Engineer: The target is 2-nitropropane dioxygenase from Pseudomonadota.

Target sequence: MQNNRISQILNIKHPIVQAPMSWLTDAHLVASVANAGGLGFLAPHAGQTTNPTSNQDVLDRMRAEIRKVKALTDKPFGVPFILSYDFSLIPLMVDLLIEEQVPVVLDNGWLDEEIYAKLKQAGIKIICRLGNPNLPDALKTQKLGADIFNERNWQF

Starting minibinder: SPSVSLELVFKVFEDDGDILFEFGPISPWREKLIELVKRGLFDPLLEAGERAREEIRRRGLKRLVVRMRVEFN

Predicted complex (target, then binder):
């Protein structure tokens, strides 16, 4: 499986991805997947049992969970930069991911040119995951330079 | 006894030859999933992926998406 292009791009042993599931995918699960040679994704509310009290609390909790993953593994892992429907958080989250040197990020279809440029300049791998793929968005994803295009609902 | 449910999604593409698995727990038993991963859960997933890839070649498909639900006691 090291010959697999996905594994080579993500620097992982096996082309296996543990999907982000809000509240459920915490640092312990993500690190266990990473140590087994896959890519685990943190998710919104990772490791939490209560709702955040502010946008700053959202950022603080995610930073802490990222640091917990780093304490449990030296292998790659992933983090989405959309954590809520309050999209004002997106630029702040992107800055956080760069500051924490997160190796892989997930774009759920935001497709923002400035964000992609910042992430690529930081050497961060980008997985783009579209819920309802279409040709214009797929072409834009390629033009923006996403490293991996993952279509959530792709059917034959 | 509580069970662990997994949803397995195999996305296999003929054009680039890459295989990407996505999995996640359906059950709230996160600790059991961690145990399964440590005990080699990925081995049968990789084998299933190779069988799916052989099926793509045999049937001349461009890609294959397989969804499975697996229960553990």
């Amino acid at each position: 499986m090291q010959n697999n292009r996905i594994s080579q791009i993500l620097n992982i042993k096996h082309p296996i991805v543990q999907a982000p599931m809000s509240w459920l995918t915490d640092a312990h699960l993500v690190a266990s997947v990473a140590n087994a040679g896959g890519l685990g994704f943190l998710a919104p509310h990772a490791g939490q049992t209560t709702n955040p009290t502010s946008n700053q609390d959202v950022l603080d909790r995610m930073r802490a969970e990222i640091r917990k993953v780093k304490a449990l593994t030296d292998k790659p892992f992933g983090v989405p930069f959309i954590l809520s429907y309050d999209f004002s958080l997106i630029p702040l989250m992107v800055d956080l991911l760069i500051e924490e040197q997160v190796p892989v990020v997930l774009d759920n279809g935001w497709l923002d040119e400035e964000i992609y440029a910042k992430l690529k300049q930081a050497g961060i791998k980008i997985i783009c995951r579209l819920g309802n793929p279409n040709l214009p968005d797929a072409l834009k994803t390629q033009k923006l330079g996403a490293d991996i295009f993952n279509e959530r609902n792709w059917q034959f | 006894s509580p069970s662990v449910s997994l949803e397995l999604v195999f996305k296999v593409f003929e054009d680039d030859g890459d295989i990407l698995f996505e999995f996640g727990p359906i059950s709230p038993w996160r600790e059991k999933l961690i145990e399964l991963v440590k005990r080699g859960l990925f081995d049968p997933l990789l084998e299933a992926g190779e069988r799916a890839r052989e099926e793509i070649r045999r049937r001349g498909l461009k890609r294959l998406v397989v969804r499975m639900r697996v229960e553990f006691n």

All structures and outcomes here are model predictions, untested by experiment.

Is the design with Val9Glu and Phe21Ile going to bind the target worse than the starting binder?

Analyst: No, it is predicted to bind far better, and becomes the parent for further mutations. Binder Ile21, like the phenylalanine, pairs its backbone with target Pro15 and Val17 and rests against Ile16. Binder position 9 has no steady contact either way. Target Arg5 trades a salt bridge with binder Asp16 for a hydrogen bond to the backbone of binder Asp15. These small differences don't explain so large a gain, and neither mutation can be credited alone.

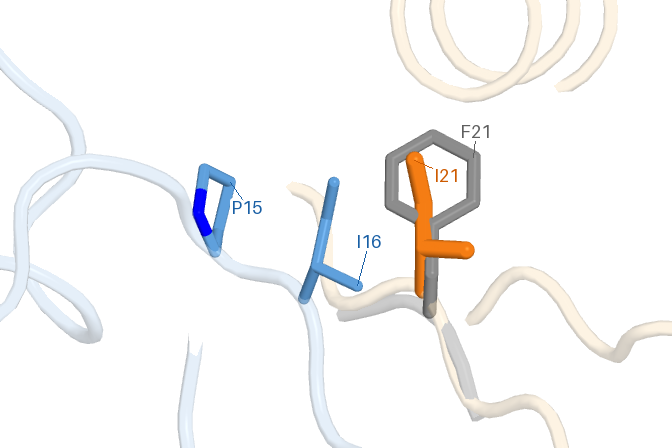
Phe21Ile beside target Pro15 and Ile16, with the old side chain gray, the new one orange and target residues blue. Dashes in these pictures mark polar contacts in a single prediction; the description keeps to bonds found in a majority of the models.

Engineer: Is binding lost with Leu45Arg?

Analyst: Yes, predicted binding declines sharply. Leu45, in the binder's second helix, lies against target Ile16, while the arginine variant cannot be placed reliably. A charged group probably suits that hydrophobic spot poorly.

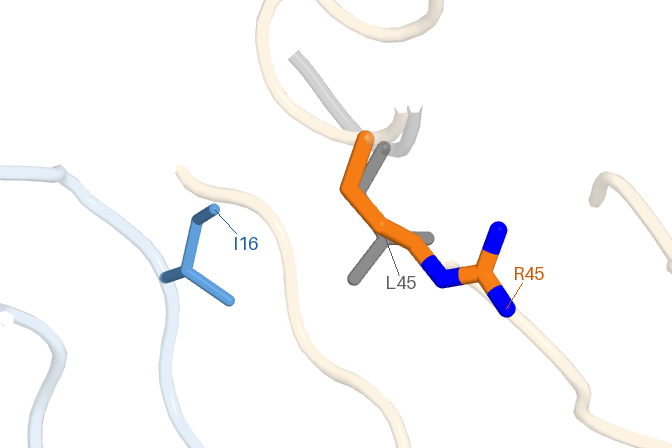
Leu45Arg near target Ile16.

Engineer: Does the Phe42Met design outperform the parent at binding?

Analyst: No, it is predicted to underperform. Phe42, on the same binder helix, reaches target Ile16, Val33, Ala36 and Gly38. Methionine keeps only Val33 and Ala36, and the binder shifts. The broad ring seems to span the target's strand and helix in a way a slimmer chain cannot.

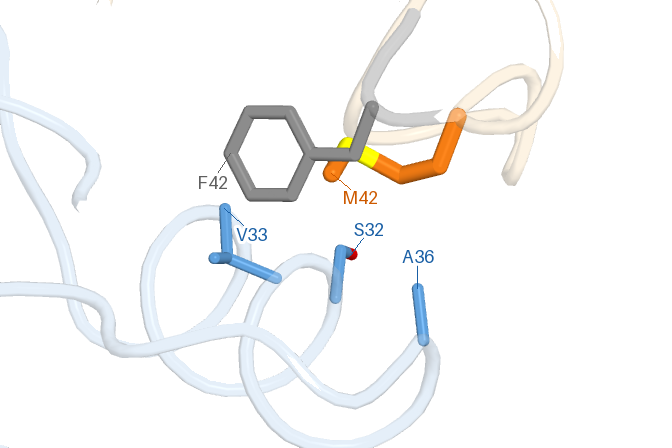
Phe42Met near target Ser32, Val33 and Ala36, with the old binder overlaid on the new pose.

Engineer: Is Phe42Ile going to bind worse than the parent?

Analyst: Yes, far worse in the prediction. Isoleucine also holds target Val33 and Ala36 while losing Ile16 and Gly38, and binder Lys11 ends up near the like-charged target Arg129. Both replacements are hydrophobic, so the ring's reach and shape appear to matter. Phenylalanine stays.

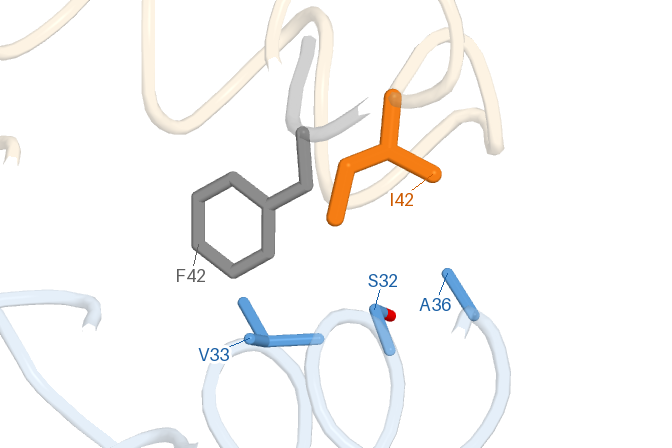
Phe42Ile near target Ser32, Val33 and Ala36, with the old binder overlaid on the new pose.

Engineer: Is binding lost with Arg30Leu and Leu33Ile, in the binder's first helix?

Analyst: Yes, computed binding falls steeply. Binder Arg30 forms a salt bridge with target Asp26, hydrogen-bonds to the Leu24 backbone and lies along Leu29. Leucine offers only nonpolar contact with target Met21 and Leu24. At binder position 33, isoleucine loses the hold on target Leu29, and the whole pose moves. Either mutation, or both, could be responsible.

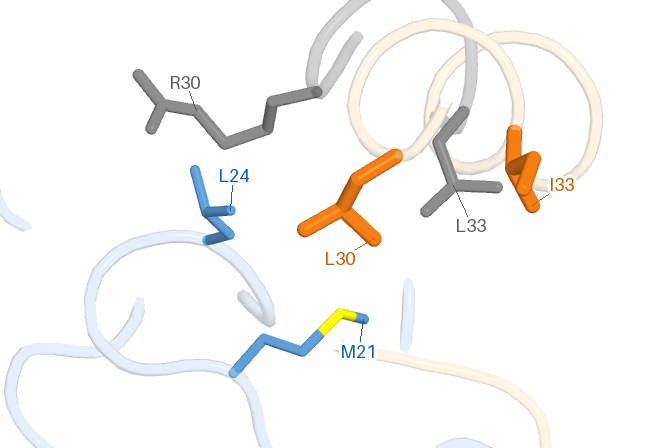
Arg30Leu and Leu33Ile with target Met21 and Leu24, the old binder overlaid on the new pose.

Engineer: Does Arg63Ile outperform the parent?

Analyst: Yes, it is predicted to bind better, and is carried forward. In the parent, Arg63 on the binder's third strand only grazes target Arg152 and Trp154, and isoleucine makes no lasting contact. Removing a positive charge near target Arg152 might help, but the contacts give no clear explanation.

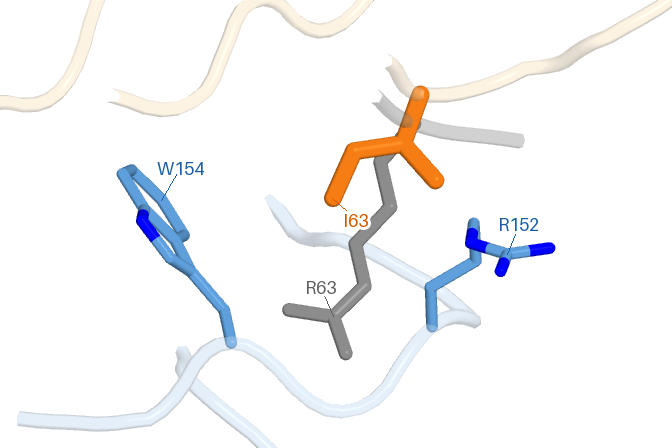
Arg63Ile with target Arg152 and Trp154.

Engineer: Is a design combining Phe13Ser, Asp15Ile, Trp29Asp and Ile63Ser going to bind worse?

Analyst: No, it is expected to bind better, and becomes the parent. On the binder's first strand, Ser13 hydrogen-bonds to target Asn150, where phenylalanine leaned on Asn150 and Trp154. Binder Ile15 gives up the aspartate's salt bridge and backbone bond with target Arg5 to nestle against Ile6 and Asn150, while binder Asp16 takes over the backbone bond. Binder Asp29 just brushes target Leu24, and binder Ser63 has no steady partner. A better fit along the first strand is plausible, but no mutation is isolated.

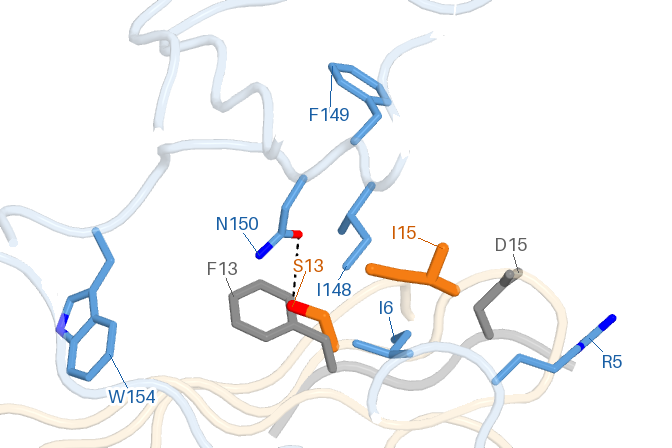
Asp15Ile and Phe13Ser among target Arg5, Ile6, Asn150 and Trp154.

Engineer: Is binding lost with Val37Gln?

Analyst: Yes, modelled binding drops a long way. Val37, in the binder's first helix, sits against Ser32 and Val33 of a target helix. Glutamine keeps only Ser32, and binder Arg30 loses its grip on target Leu24. The spot seems to need something compact and nonpolar.

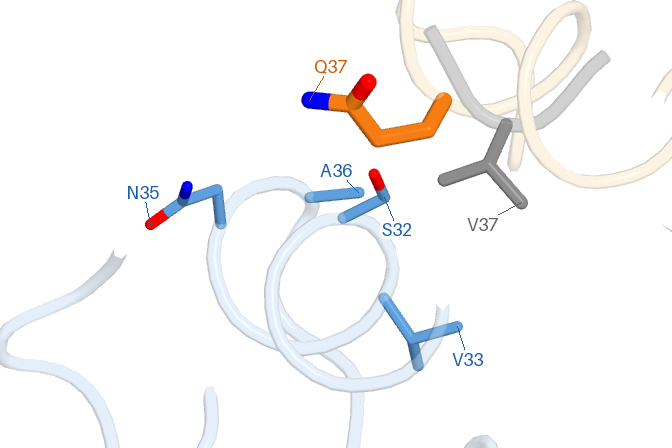
Val37Gln facing target Ser32, Val33, Asn35 and Ala36.

Engineer: Does the design with Phe10Val, Glu22Met, Arg30Val and Leu36Ala outperform the parent?

Analyst: No, they are predicted to perform alike, so the parent stays. Binder Met22 exchanges a salt bridge to target Arg129 and a hydrogen bond to Asn150 for packing against Val17 and Arg129. Binder Val30 loses the arginine's polar bonds but still touches target Leu24 and Leu29. Binder positions 10 and 36 make little or no contact. Those salt bridges may be dispensable, or the new packing may offset their loss.

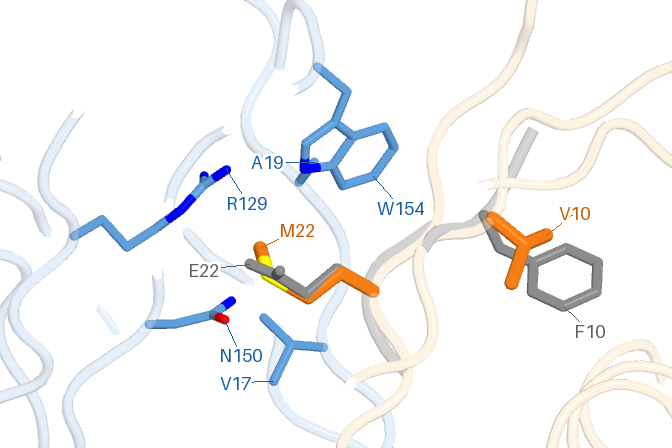
Glu22Met and Phe10Val with target Val17, Arg129, Asn150 and Trp154.

Engineer: Is Leu46Asn going to bind worse?

Analyst: No, about equally by prediction, and it isn't kept. Leu46, in the binder's second helix, rests on target His14 and Ile16. Asparagine instead hydrogen-bonds to His14 and touches target Met1, apparently an even trade.

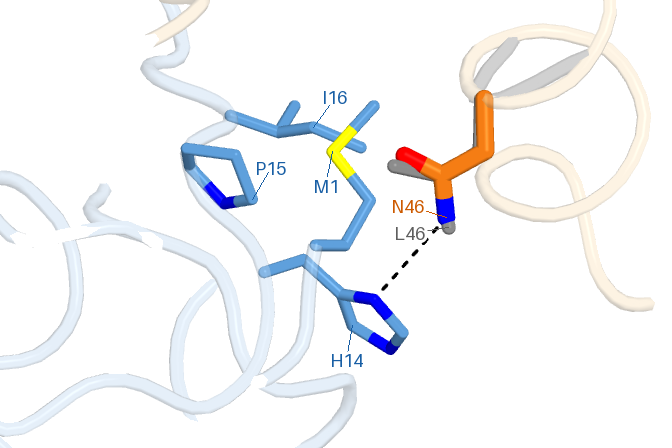
Leu46Asn beside target Met1, His14 and Ile16.

Engineer: Is binding lost with Asp16Lys?

Analyst: No, predicted binding is preserved, though the parent stays. This binder loop residue bonds to target Arg5 through its backbone, which lysine also supplies, and that probably explains why reversing the charge is tolerated. Hydrogen bonds from binder Lys11 and Ser13 disappear without evident cost.

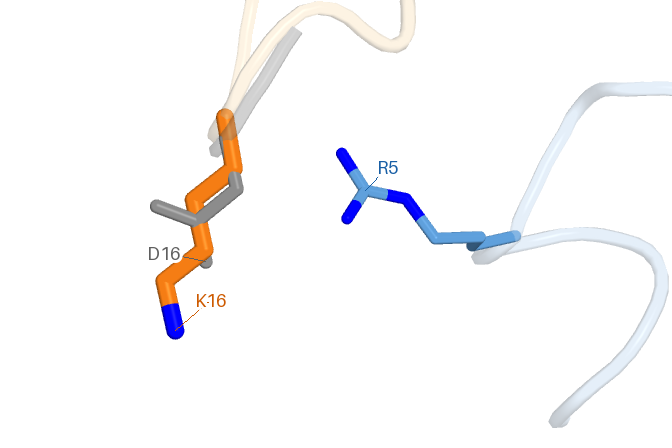
Asp16Lys next to target Arg5.

Engineer: Does Gly24Trp outperform the parent?

Analyst: Yes, its computed binding is better, making it the new parent. Gly24, on the binder's second strand, hardly reaches target Met21 and Phe156. Tryptophan lays its large ring against target Ala19 and Phe156. Covering that hydrophobic surface seems to outweigh the lost hydrogen bond between binder Glu22 and target Asn150.

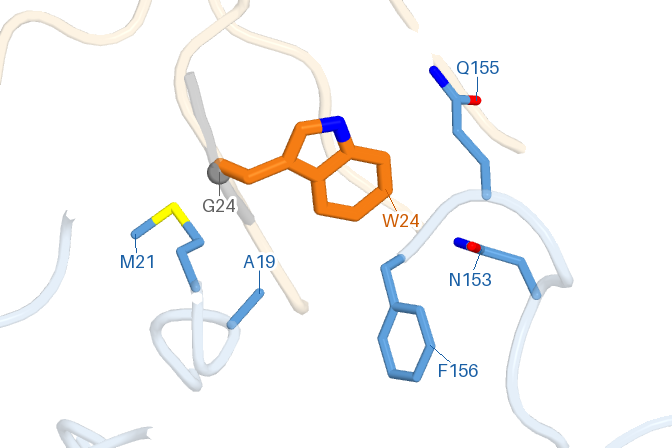
Gly24Trp with target Ala19, Met21 and Phe156.

Engineer: Is a design with Phe23Tyr, Pro25Trp, Ile34Trp and Val65Gln going to bind worse?

Analyst: Yes, it is predicted to be far worse. Binder Tyr23 and Trp34 keep their predecessors' contacts, and position 65 has no steady ones. Binder Trp25 spreads beyond the proline's partner, target Met21, onto Gln18, Leu24, Thr25 and Leu29, while binder Arg30 loses target Leu24 and Leu29. The tryptophan may crowd the arginine out, though the combined mutations leave the cause open.

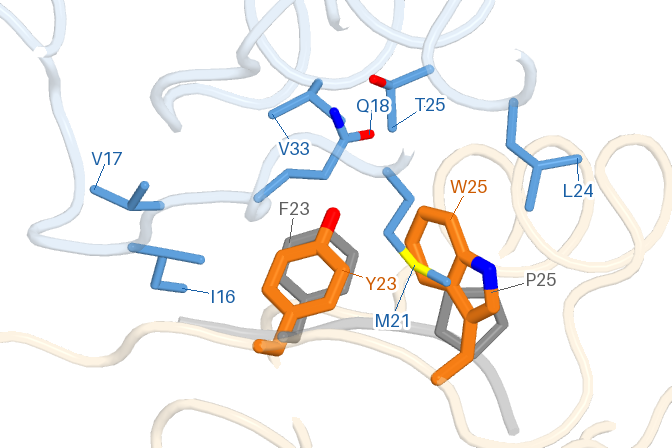
Phe23Tyr and Pro25Trp along target Ile16, Val17, Gln18, Met21 and Leu24.

Engineer: Is binding lost with Ile19Leu?

Analyst: No, it's preserved in the model, and the parent stands. Either residue on the binder's second strand hydrogen-bonds to target Asn4 through its backbone, so side-chain branching probably matters little.

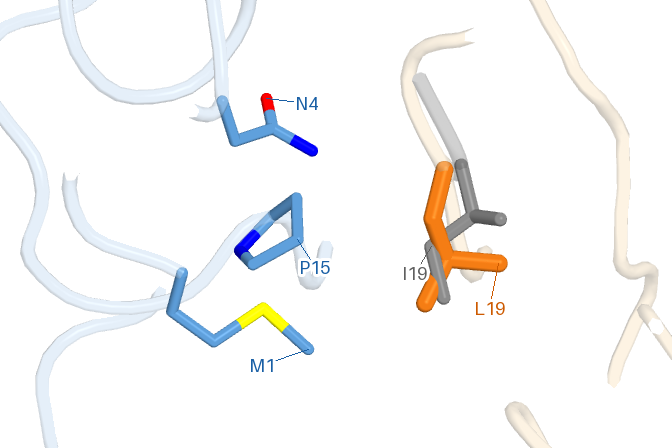
Ile19Leu near target Met1, Asn4 and Pro15.

Engineer: Does Leu33Asp outperform the parent?

Analyst: No, it is expected to bind less well. Binder Leu33 presses against target Leu29, which aspartate scarcely reaches. Binder Trp24 also slips off target Ala19, and binder Arg30 loses its bond to the target Leu24 backbone. A short, charged side chain is probably a poor partner for leucine.

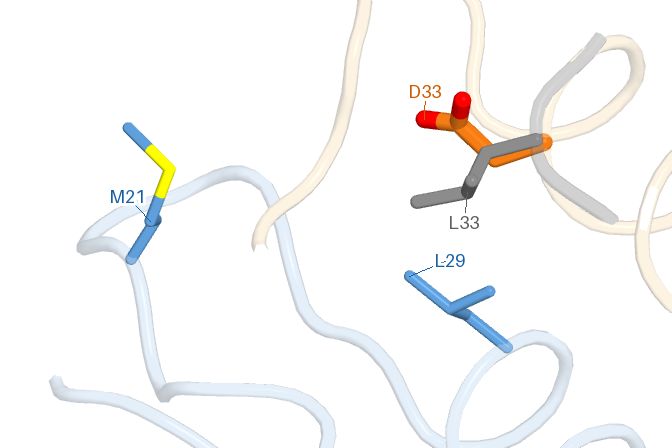
Leu33Asp near target Met21 and Leu29.

Engineer: Is Leu46Pro going to bind worse?

Analyst: No, predicted binding is about equal, and leucine stays. Proline retains target Met1 but lets go of His14 and Ile16. Since asparagine is tolerated too, the leucine's packing appears to contribute little.

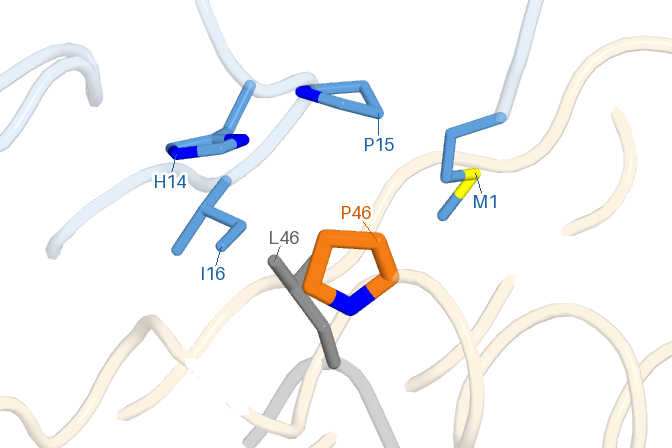
Leu46Pro beside target Met1, His14 and Ile16.

Engineer: Is binding lost with Asp18Pro, Ile19Tyr, Leu20Phe and Leu33Glu together?

Analyst: Yes, computed binding declines greatly. Binder Pro18 loses the aspartate's salt bridge to target Arg5 and its hydrogen bond to that residue's backbone. Binder Tyr19 and Phe20 add contact with target Pro15. Binder Glu33 still meets target Leu29, but binder Arg30 comes off target Leu24. Proline in a strand and a charge against leucine are both suspects, and this design cannot separate them.

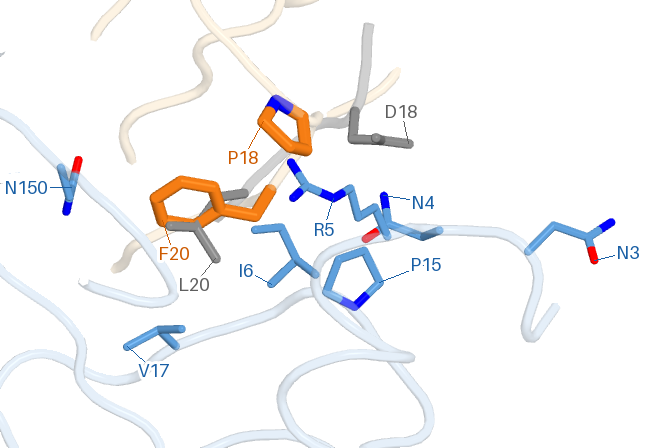
Asp18Pro and Leu20Phe among target Asn4, Arg5, Ile6, Pro15 and Asn150.

Engineer: Does Lys11Phe outperform the parent?

Analyst: No, their modelled binding is alike, so lysine stays. On the binder's first strand, Lys11 hydrogen-bonds to the backbone of target Glu151. Phenylalanine instead leans on target Arg152 and Trp154, and binder Glu22 gains a salt bridge to that arginine. The exchanges seem to balance.

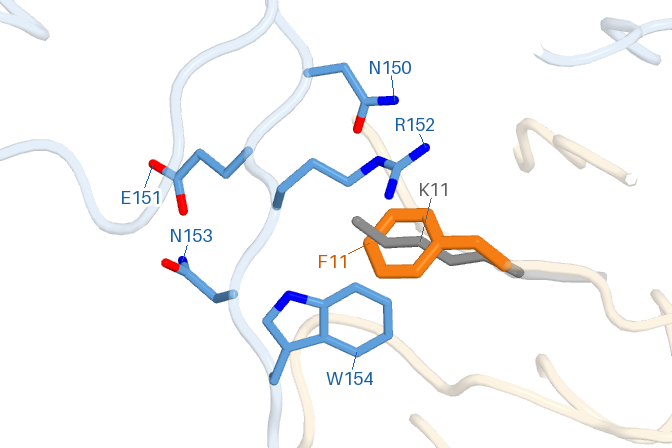
Lys11Phe with target Glu151, Arg152 and Trp154.

Engineer: Is the design with Lys11Gln and Leu20Ile going to bind worse?

Analyst: No, it is predicted to bind about equally, leaving the parent in place. Binder Gln11 loses the bond to target Glu151, and binder Ile20 keeps target Ile6 while swapping Asn150 for Val17. Binder Asp18 also loses its bond to the target Arg5 backbone. Both mutated positions seem to have some latitude.

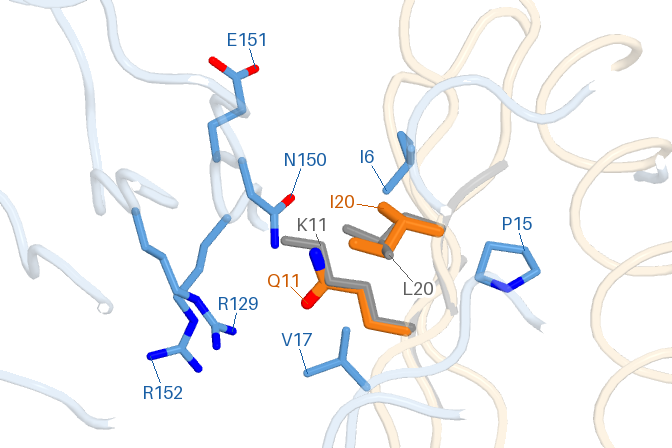
Leu20Ile and Lys11Gln with target Ile6, Val17, Asn150, Glu151 and Arg152.

Engineer: Which design is best overall?

Analyst: The one carrying Val9Glu, Phe13Ser, Asp15Ile, Phe21Ile, Gly24Trp, Trp29Asp and Arg63Ser. It is predicted to bind far better than the start, with a confidently modelled interface.

Its sequence: SPSVSLELEFKVSEIDGDILIEFWPISPDREKLIELVKRGLFDPLLEAGERAREEIRRRGLKSLVVRMRVEFN

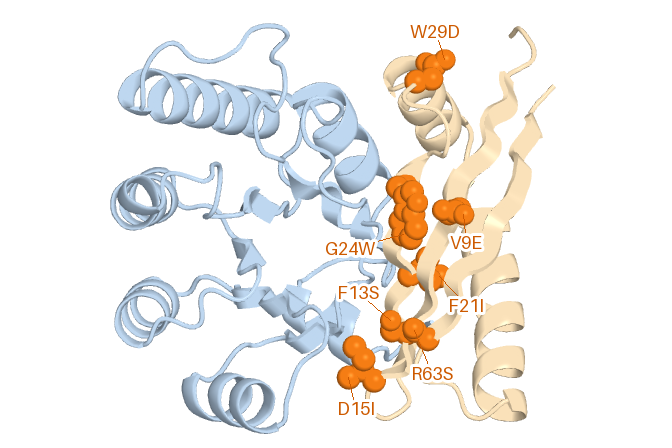
The whole final complex, with the target pale blue, the binder pale orange and side chains that differ from the start as orange spheres.

Engineer: What does this target want from a binder?

Analyst: The predictions favor a strand that pairs, through binder Ile21 and Phe23, with the backbone of target Pro15, Val17 and Ala19, followed by a large ring at binder position 24 to cover target Ala19 and Phe156. On the binder's helices they favor closely fitted nonpolar side chains: Phe42 spanning target Ile16 and Val33, Leu45 on target Ile16, compact Val37 on target Ser32 and Val33, and Leu33 on target Leu29.

Around that core, the favored design places Ser13 and Ile15 by target Asn150 and Ile6, Asp18 by target Arg5, and Arg30 by target Leu24 and Asp26. Many designs with weaker predicted binding disturb that binder arginine, yet one combination replaces it with valine at no net cost. Binder positions 11, 16, 19 and 46 tolerate the single substitutions tried, and position 63 fares better without arginine.

The predictions argue against charged or polar side chains at binder positions 33, 37 and 45, and against smaller replacements for Phe42. Added bulk helps at binder position 24, but extra contacts elsewhere do not guarantee better predicted binding.